Q: The target is a four-helix bundle protein with this sequence: MSKELKARTKVFAHRCVKLALSLPNHTLGNHIKGQLIRCSTSTAANYRAACVAISTKSFVAKLSISIEEVDECEFWMQFAVDESLINLNMSEALIKESKELTAIFITSRKTVQKNMKNSE

The starting design is a 65-residue minibinder: MTKQDAFIAFVILQAETMANGPGEDYKELLKEMAEQGEKALSSPNPQKALESLIEKFSEKYAALQ

A model of the two together, with the target as the first chain:
């Protein structure tokens, strides 16, 4: 079960890395490249960590990192489009994917946080 | 396996179900999971109730694939 979304977040990271490596070799392009590689790989790694959490507190902590990082992926991709470093056609599906992952993670966190209160 | 382990596993199954997008069958499954998950947490043995729900909803999820 968790393998499918773990796989999806890893594929997302690979796609972000591929996009990042296409950025121009200049100051801004290299900055965005570094940031996008970092946040996309962190998204996948932290979701994987959430899947092996031994407590709901740890799960929420790791998932919260994935949420921040995948939202940051959206920011850097959109920023690269706004700065005309990539076109929207190159990134549109991946930006949509980052939004979908963000929504899934936020909803999952709300479920855990609600039930942490009810379990107390 | 603890109550927390079972609950985390259940939430991950919900996340997997959400990942399949806006299909009406998946929306109804998610509603059912939310309702029954809440009842399981209030039951006399939440760990066993959640384990049963994970099995049930894993089968329903697989049937939609």

Where on the target is the site?

A: It is mostly helical and spans three stretches of the target: the N-terminal region from K3 to R8, the segment from Y47 to F59 with its A53–S55 loop, and the C-terminal region from I104 to E120. All structures and binding effects described here are predictions, and none is a measurement.

Q: The first trial makes V11→E/I12→M in the binder's first helix. What happens?

A: The variant is predicted to bind more weakly, so the start remains the running best. Neither design can be placed reliably on the target, which leaves no contacts to explain the result. One mutation adds a charge and the other a more flexible side chain, and their effects cannot be separated.

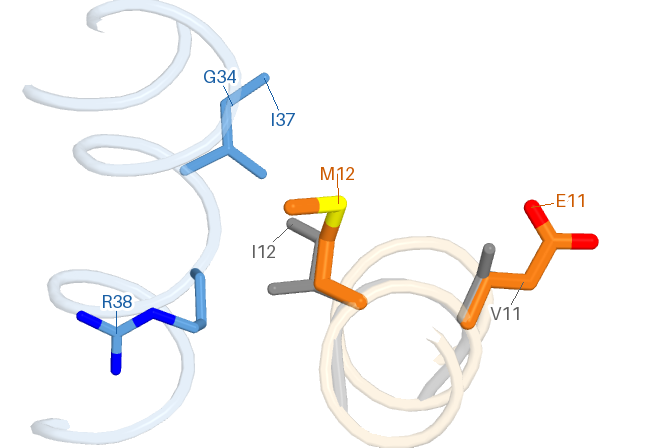
V11→E/I12→M near target G34, I37 and R38, with the old binder laid onto the new pose, old side chains in gray, new ones in orange and target residues in blue. Here and below, any dashes link polar atoms that lie close in one sampled model; the text goes by what most predictions agree on, which may be fewer bonds.

Q: What about V11→H alone?

A: Computed binding goes down, and V11 stays. Histidine is larger and more polar than valine, so the position may prefer a compact nonpolar group, but the binding mode is again too uncertain to confirm that.

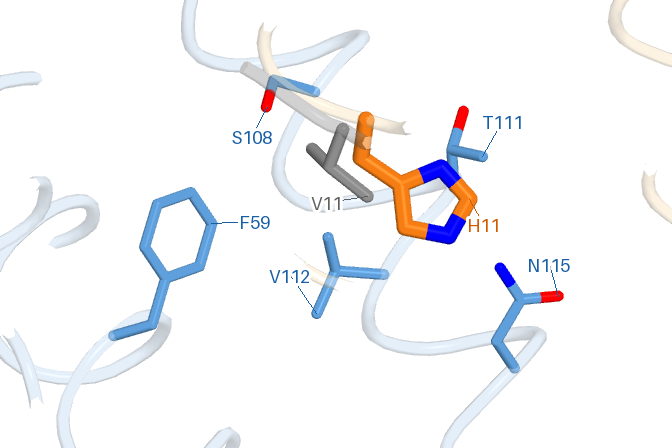
V11→H with target F59, S108, T111, V112 and N115.

Q: Further along the same helix, how does M18→E fare?

A: It is a predicted loss and is dropped. Replacing a nonpolar chain with a carboxylate would be costly if the position were buried, though without a dependable pose that is only a guess.

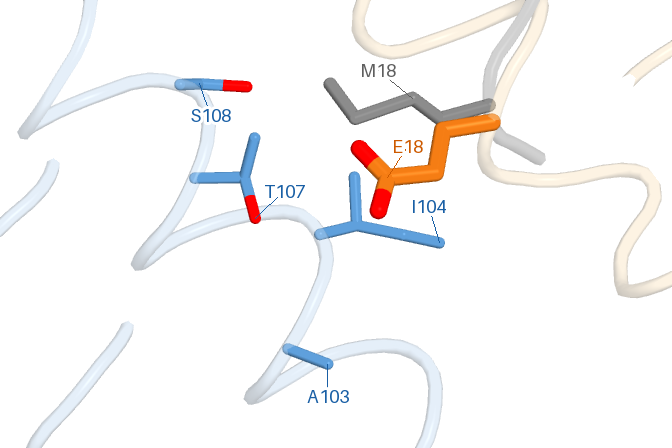
M18→E with target A103, I104, T107 and S108.

Q: And I8→L, also in the first helix?

A: Predicted binding is about unchanged, so the running best keeps I8. The variant does take up a defined position, with binder L8 against target S55, T56 and F59. Leucine matches isoleucine in size and nonpolar character, which may be why neither has the advantage.

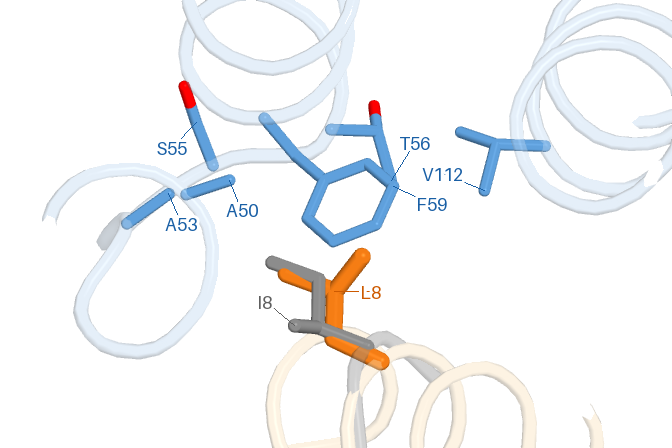
I8→L with target A53, S55, T56 and F59.

Q: What does N20→Q do, toward the end of that helix?

A: This design is predicted to bind far more tightly and becomes the running best. Where the N20 design has no settled pose, binder Q20 hydrogen-bonds to target E4. Glutamine carries the same amide one methylene farther out, and the extra reach plausibly helps it meet the target's carboxylate. That bond may not account for the whole gain.

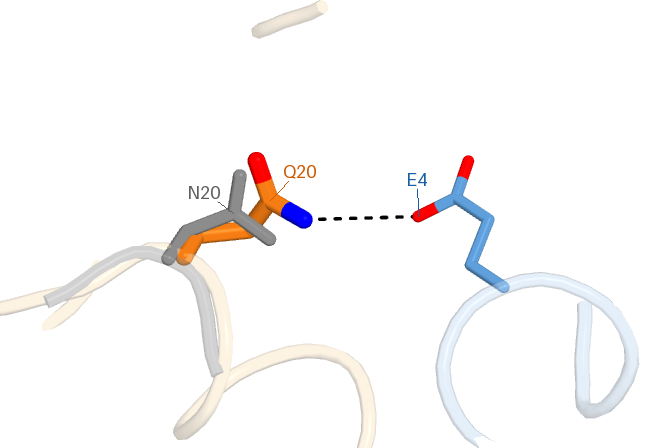
N20→Q with target E4.

Q: With Q20 carried forward, what comes of F7→Y?

A: A large predicted loss. Binder F7, in the first helix, lies against target T111, V112, N115 and S119, whereas the tyrosine variant cannot be placed with confidence. The only addition is a hydroxyl, which suggests that the ring's tip has little room or no suitable polar partner. F7 stays.

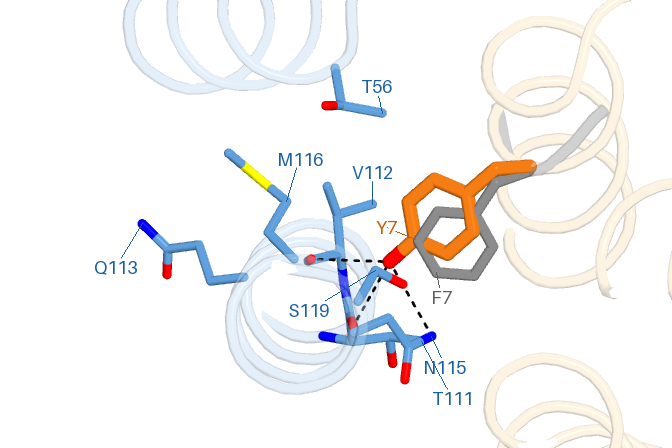
F7→Y with target T111, V112, N115 and S119.

Q: The next trial changes both the first and second helices with Q4→R/L41→K. How does it compare?

A: It is predicted to bind far more weakly, and neither mutation is kept. Binder Q4 rests against target S55, T56 and E120 and hydrogen-bonds to both the backbone and side chain of T56, while R4 retains only the S55 contact. Binder L41 meets target N115, N118 and S119, but K41 meets only N115. Binder K3 also loses its contact with target S119 and its hydrogen bonds to the backbone of N118 and E120. Either mutation could contribute.

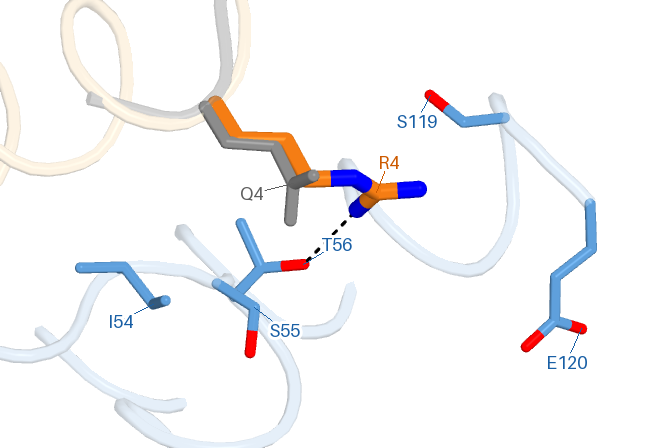
Q4→R with target I54, S55, T56, S119 and E120.

Q: What about A15→S, within the first helix?

A: Computed binding falls steeply, so A15 stays. The alanine only grazes target L5, Y47, I104 and S108, and serine adds a hydrogen bond to S108. In those largely nonpolar surroundings, the bond probably fails to repay the cost of stripping water from the hydroxyl. An added hydrogen bond need not be a net benefit.

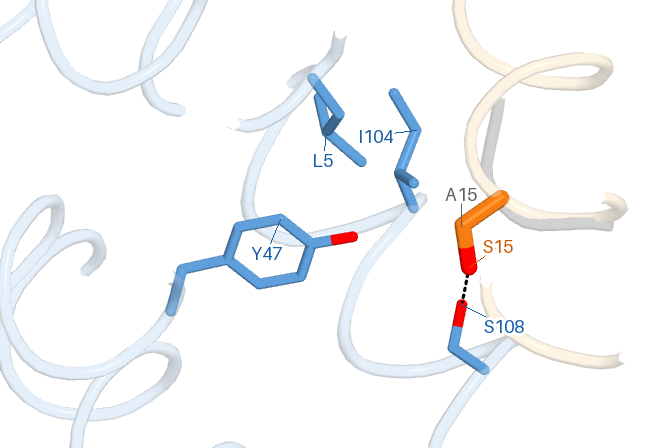
A15→S with target L5, Y47, I104 and S108.

Q: Back at binder position 7, what does F7→V give?

A: The variant is predicted to bind far more weakly and is set aside. It has no reliable pose, and valine is probably too short to cover target T111, V112, N115 and S119 as the ring does. Together with the tyrosine result, this suggests a need for a large nonpolar side chain without a polar tip.

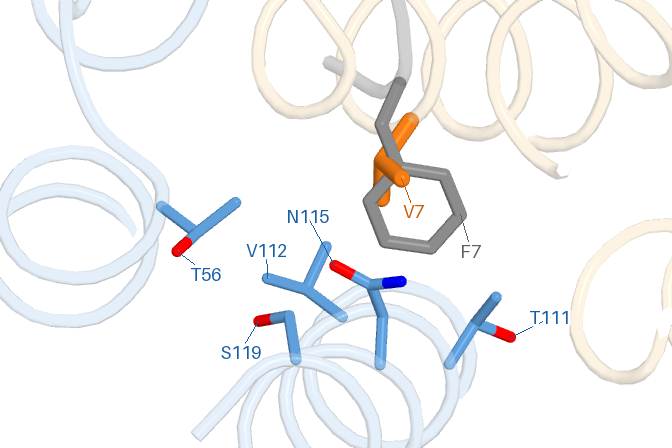
F7→V with target T56, T111, V112, N115 and S119.

Q: How does Q4→R do with L41 left in place?

A: The predicted loss is large, and Q4 stays. Binder R4 touches target S55 and hydrogen-bonds to the backbone of I54, but gives up glutamine's bonds to T56 and its contact with E120. Binder K3 also stops packing against target E120. This mutation is therefore damaging by itself, likely because arginine cannot both donate and accept hydrogen bonds as an amide does. The separate effect of L41→K remains unknown.

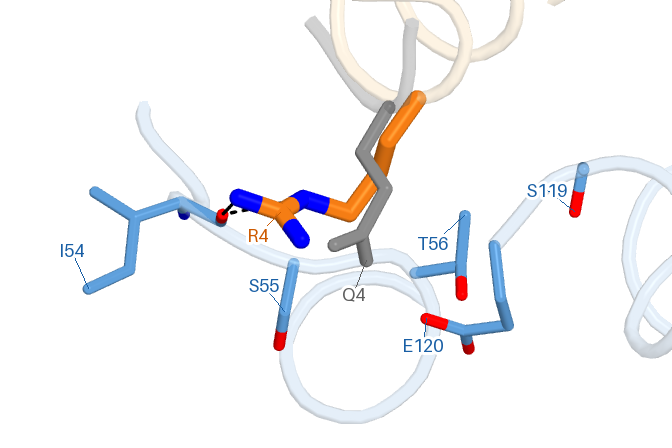
Q4→R alone, with target I54, S55, T56, S119 and E120.

Q: What happens with E16→D/S42→K, in the first and second helices respectively?

A: Computed binding goes up, and both mutations join the running best. Binder E16 contacts target M1, S2, E4 and L5 and hydrogen-bonds to the L5 backbone, but puts its negative charge near that of E4. The shorter D16 keeps the backbone bond and still touches E4. Neither S42 nor K42 makes a lasting target contact.

Elsewhere, binder I12 loses contact with target F59, binder L13 with target M1, and binder Q20 no longer hydrogen-bonds to target E4, so contacts alone do not explain the gain. Aspartate may fit better, or lysine may help by offsetting the binder's net negative charge, but neither can be credited separately.

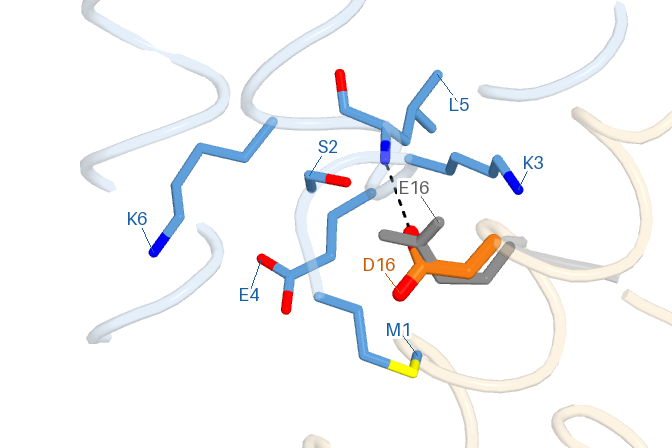
E16→D with target M1, S2, K3, E4, L5 and K6.

Q: And if that position then changes by D16→S?

A: Predicted binding drops sharply, so D16 stays. The aspartate touches target E4 and bonds to the L5 backbone, while the serine variant's placement is uncertain. Serine may be too short, or too weak an acceptor, to maintain the bond that both acidic residues make. Removing a negative charge near E4 apparently does not compensate.

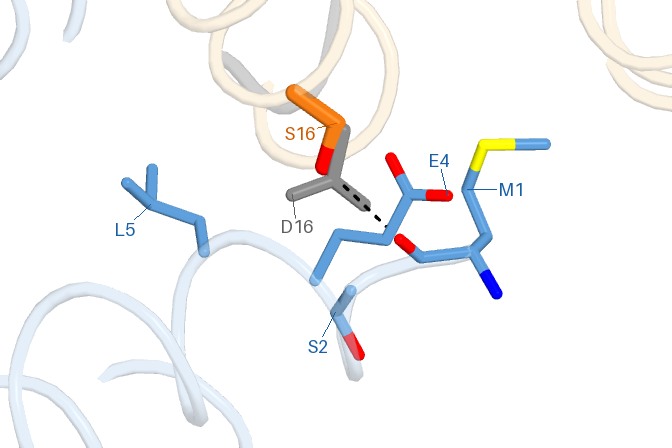
D16→S with target M1, S2, E4 and L5.

Q: Near the beginning of the first helix, what does D5→E do?

A: It brings a predicted gain and is carried forward in the running best. Binder D5 only brushes target A53 and I54, whereas E5 settles against I54. The charge is the same, so the added methylene probably helps by reaching that nonpolar loop residue. Binder I8 also gains contact with target A53, and binder I12 regains target F59.

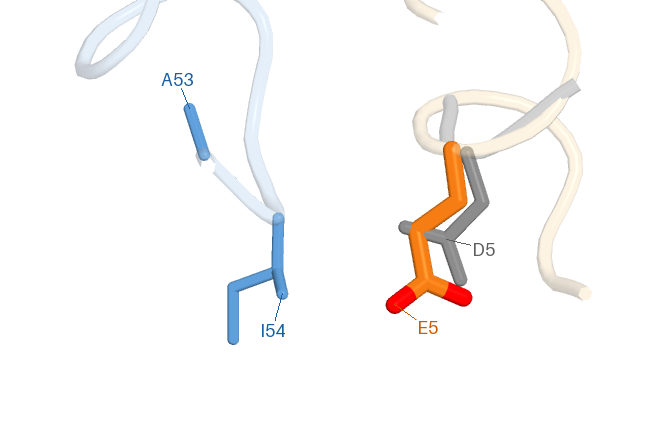
D5→E with target A53 and I54.

Q: How does Q4→T/I12→Y compare with that design?

A: It is predicted to bind far more weakly, and both mutations are dropped. In the running best, binder Q4 bonds to target T56 and binder I12 sits against target C51 and F59. The variant has no trustworthy pose. Threonine may lack the reach and tyrosine may be too bulky, but the trial cannot apportion the loss.

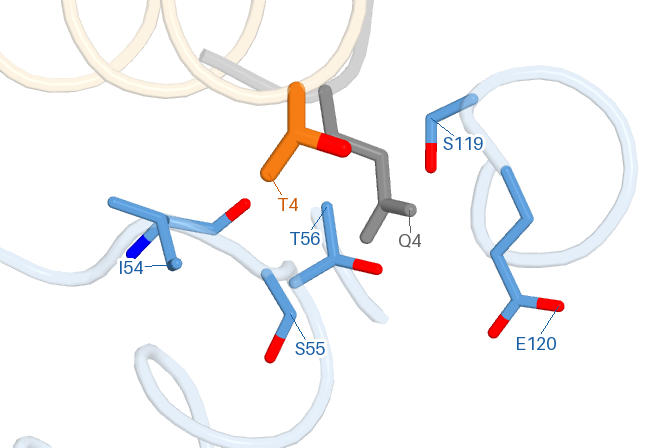
Q4→T with target I54, S55, T56, S119 and E120, the variant laid onto the earlier design's pose.

Q: What about I8→F?

A: Computed binding goes down a long way, so I8 stays. Both side chains touch target A53, S55, T56 and F59, and the differences lie elsewhere. Binder I12 picks up target S2 and binder A19 packs against target R8, but binder K3 loses target S119 and E120, including its bond to the E120 backbone. Since leucine is tolerated in the starting design, the likely problem is bulk, with the ring shifting the helix.

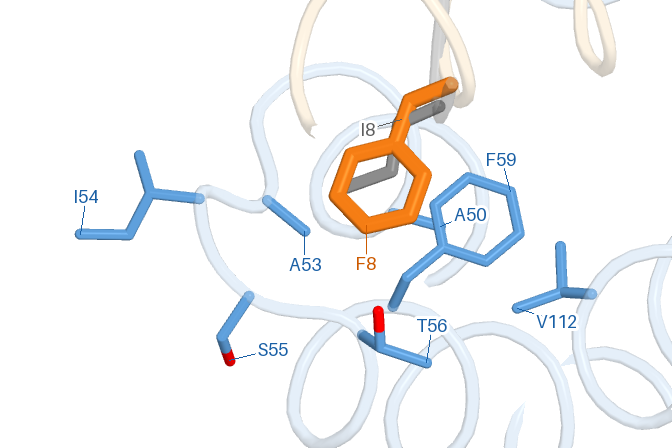
I8→F with target A53, S55, T56 and F59.

Q: And Q4→R, now that the binder carries E5, D16 and K42?

A: It is again a large predicted loss, and the running best stands. Binder R4 touches only target E120, without glutamine's S55 contact or its hydrogen bonds to T56. Binder E5 also loses target I54, and binder I8 loses target A53. Arginine's contacts vary between trials, but the T56 bonds always disappear, which points to them as the likely cause.

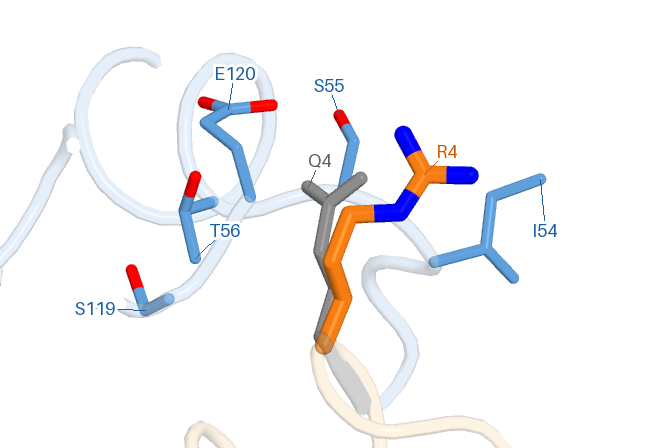
Q4→R with target I54, S55, T56, S119 and E120.

Q: Which design ranks best overall?

A: The one carrying D5→E/E16→D/N20→Q/S42→K, which has a confidently modelled interface and is predicted to bind far more tightly than the start. Its sequence is: MTKQEAFIAFVILQADTMAQGPGEDYKELLKEMAEQGEKALKSPNPQKALESLIEKFSEKYAALQ

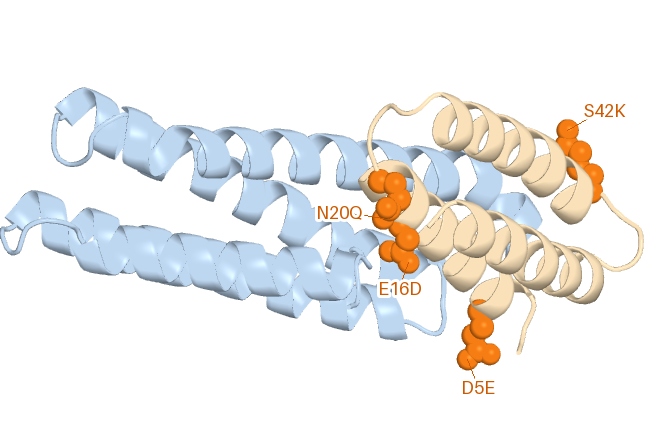
The whole final complex, with the target in pale blue, the binder in pale orange and the side chains that differ from the start as orange spheres.

Q: What does this target want from a binder?

A: The predictions favor an interface carried by the binder's first helix, with a nonpolar center. F7 covers target V112, N115 and S119, the aliphatic I8, V11 and I12 gather around target F59, and M18 lies against target I104 and T107.

Polar groups of suitable length hold the ends. At one end, binder Q4 bonds to target T56, K3 bonds to the target backbone at N118 and E120, and E5 reaches target I54. At the other, binder D16 bonds to the target's L5 backbone despite the nearby charge of E4, and the backbone of binder A19 bonds to target R8. Glutamine is favored over asparagine at binder position 20, although its bond to target E4 does not persist. From the second helix, E38 forms a salt bridge with target K114, and L41 rests on target N115, N118 and S119.

On the binder, the predictions disfavor arginine at 4, tyrosine or valine at 7, phenylalanine at 8, histidine at 11, serine at 15 or 16, and glutamate at 18. They favor keeping the central face nonpolar and closely fitted while adjusting side-chain length at its edges.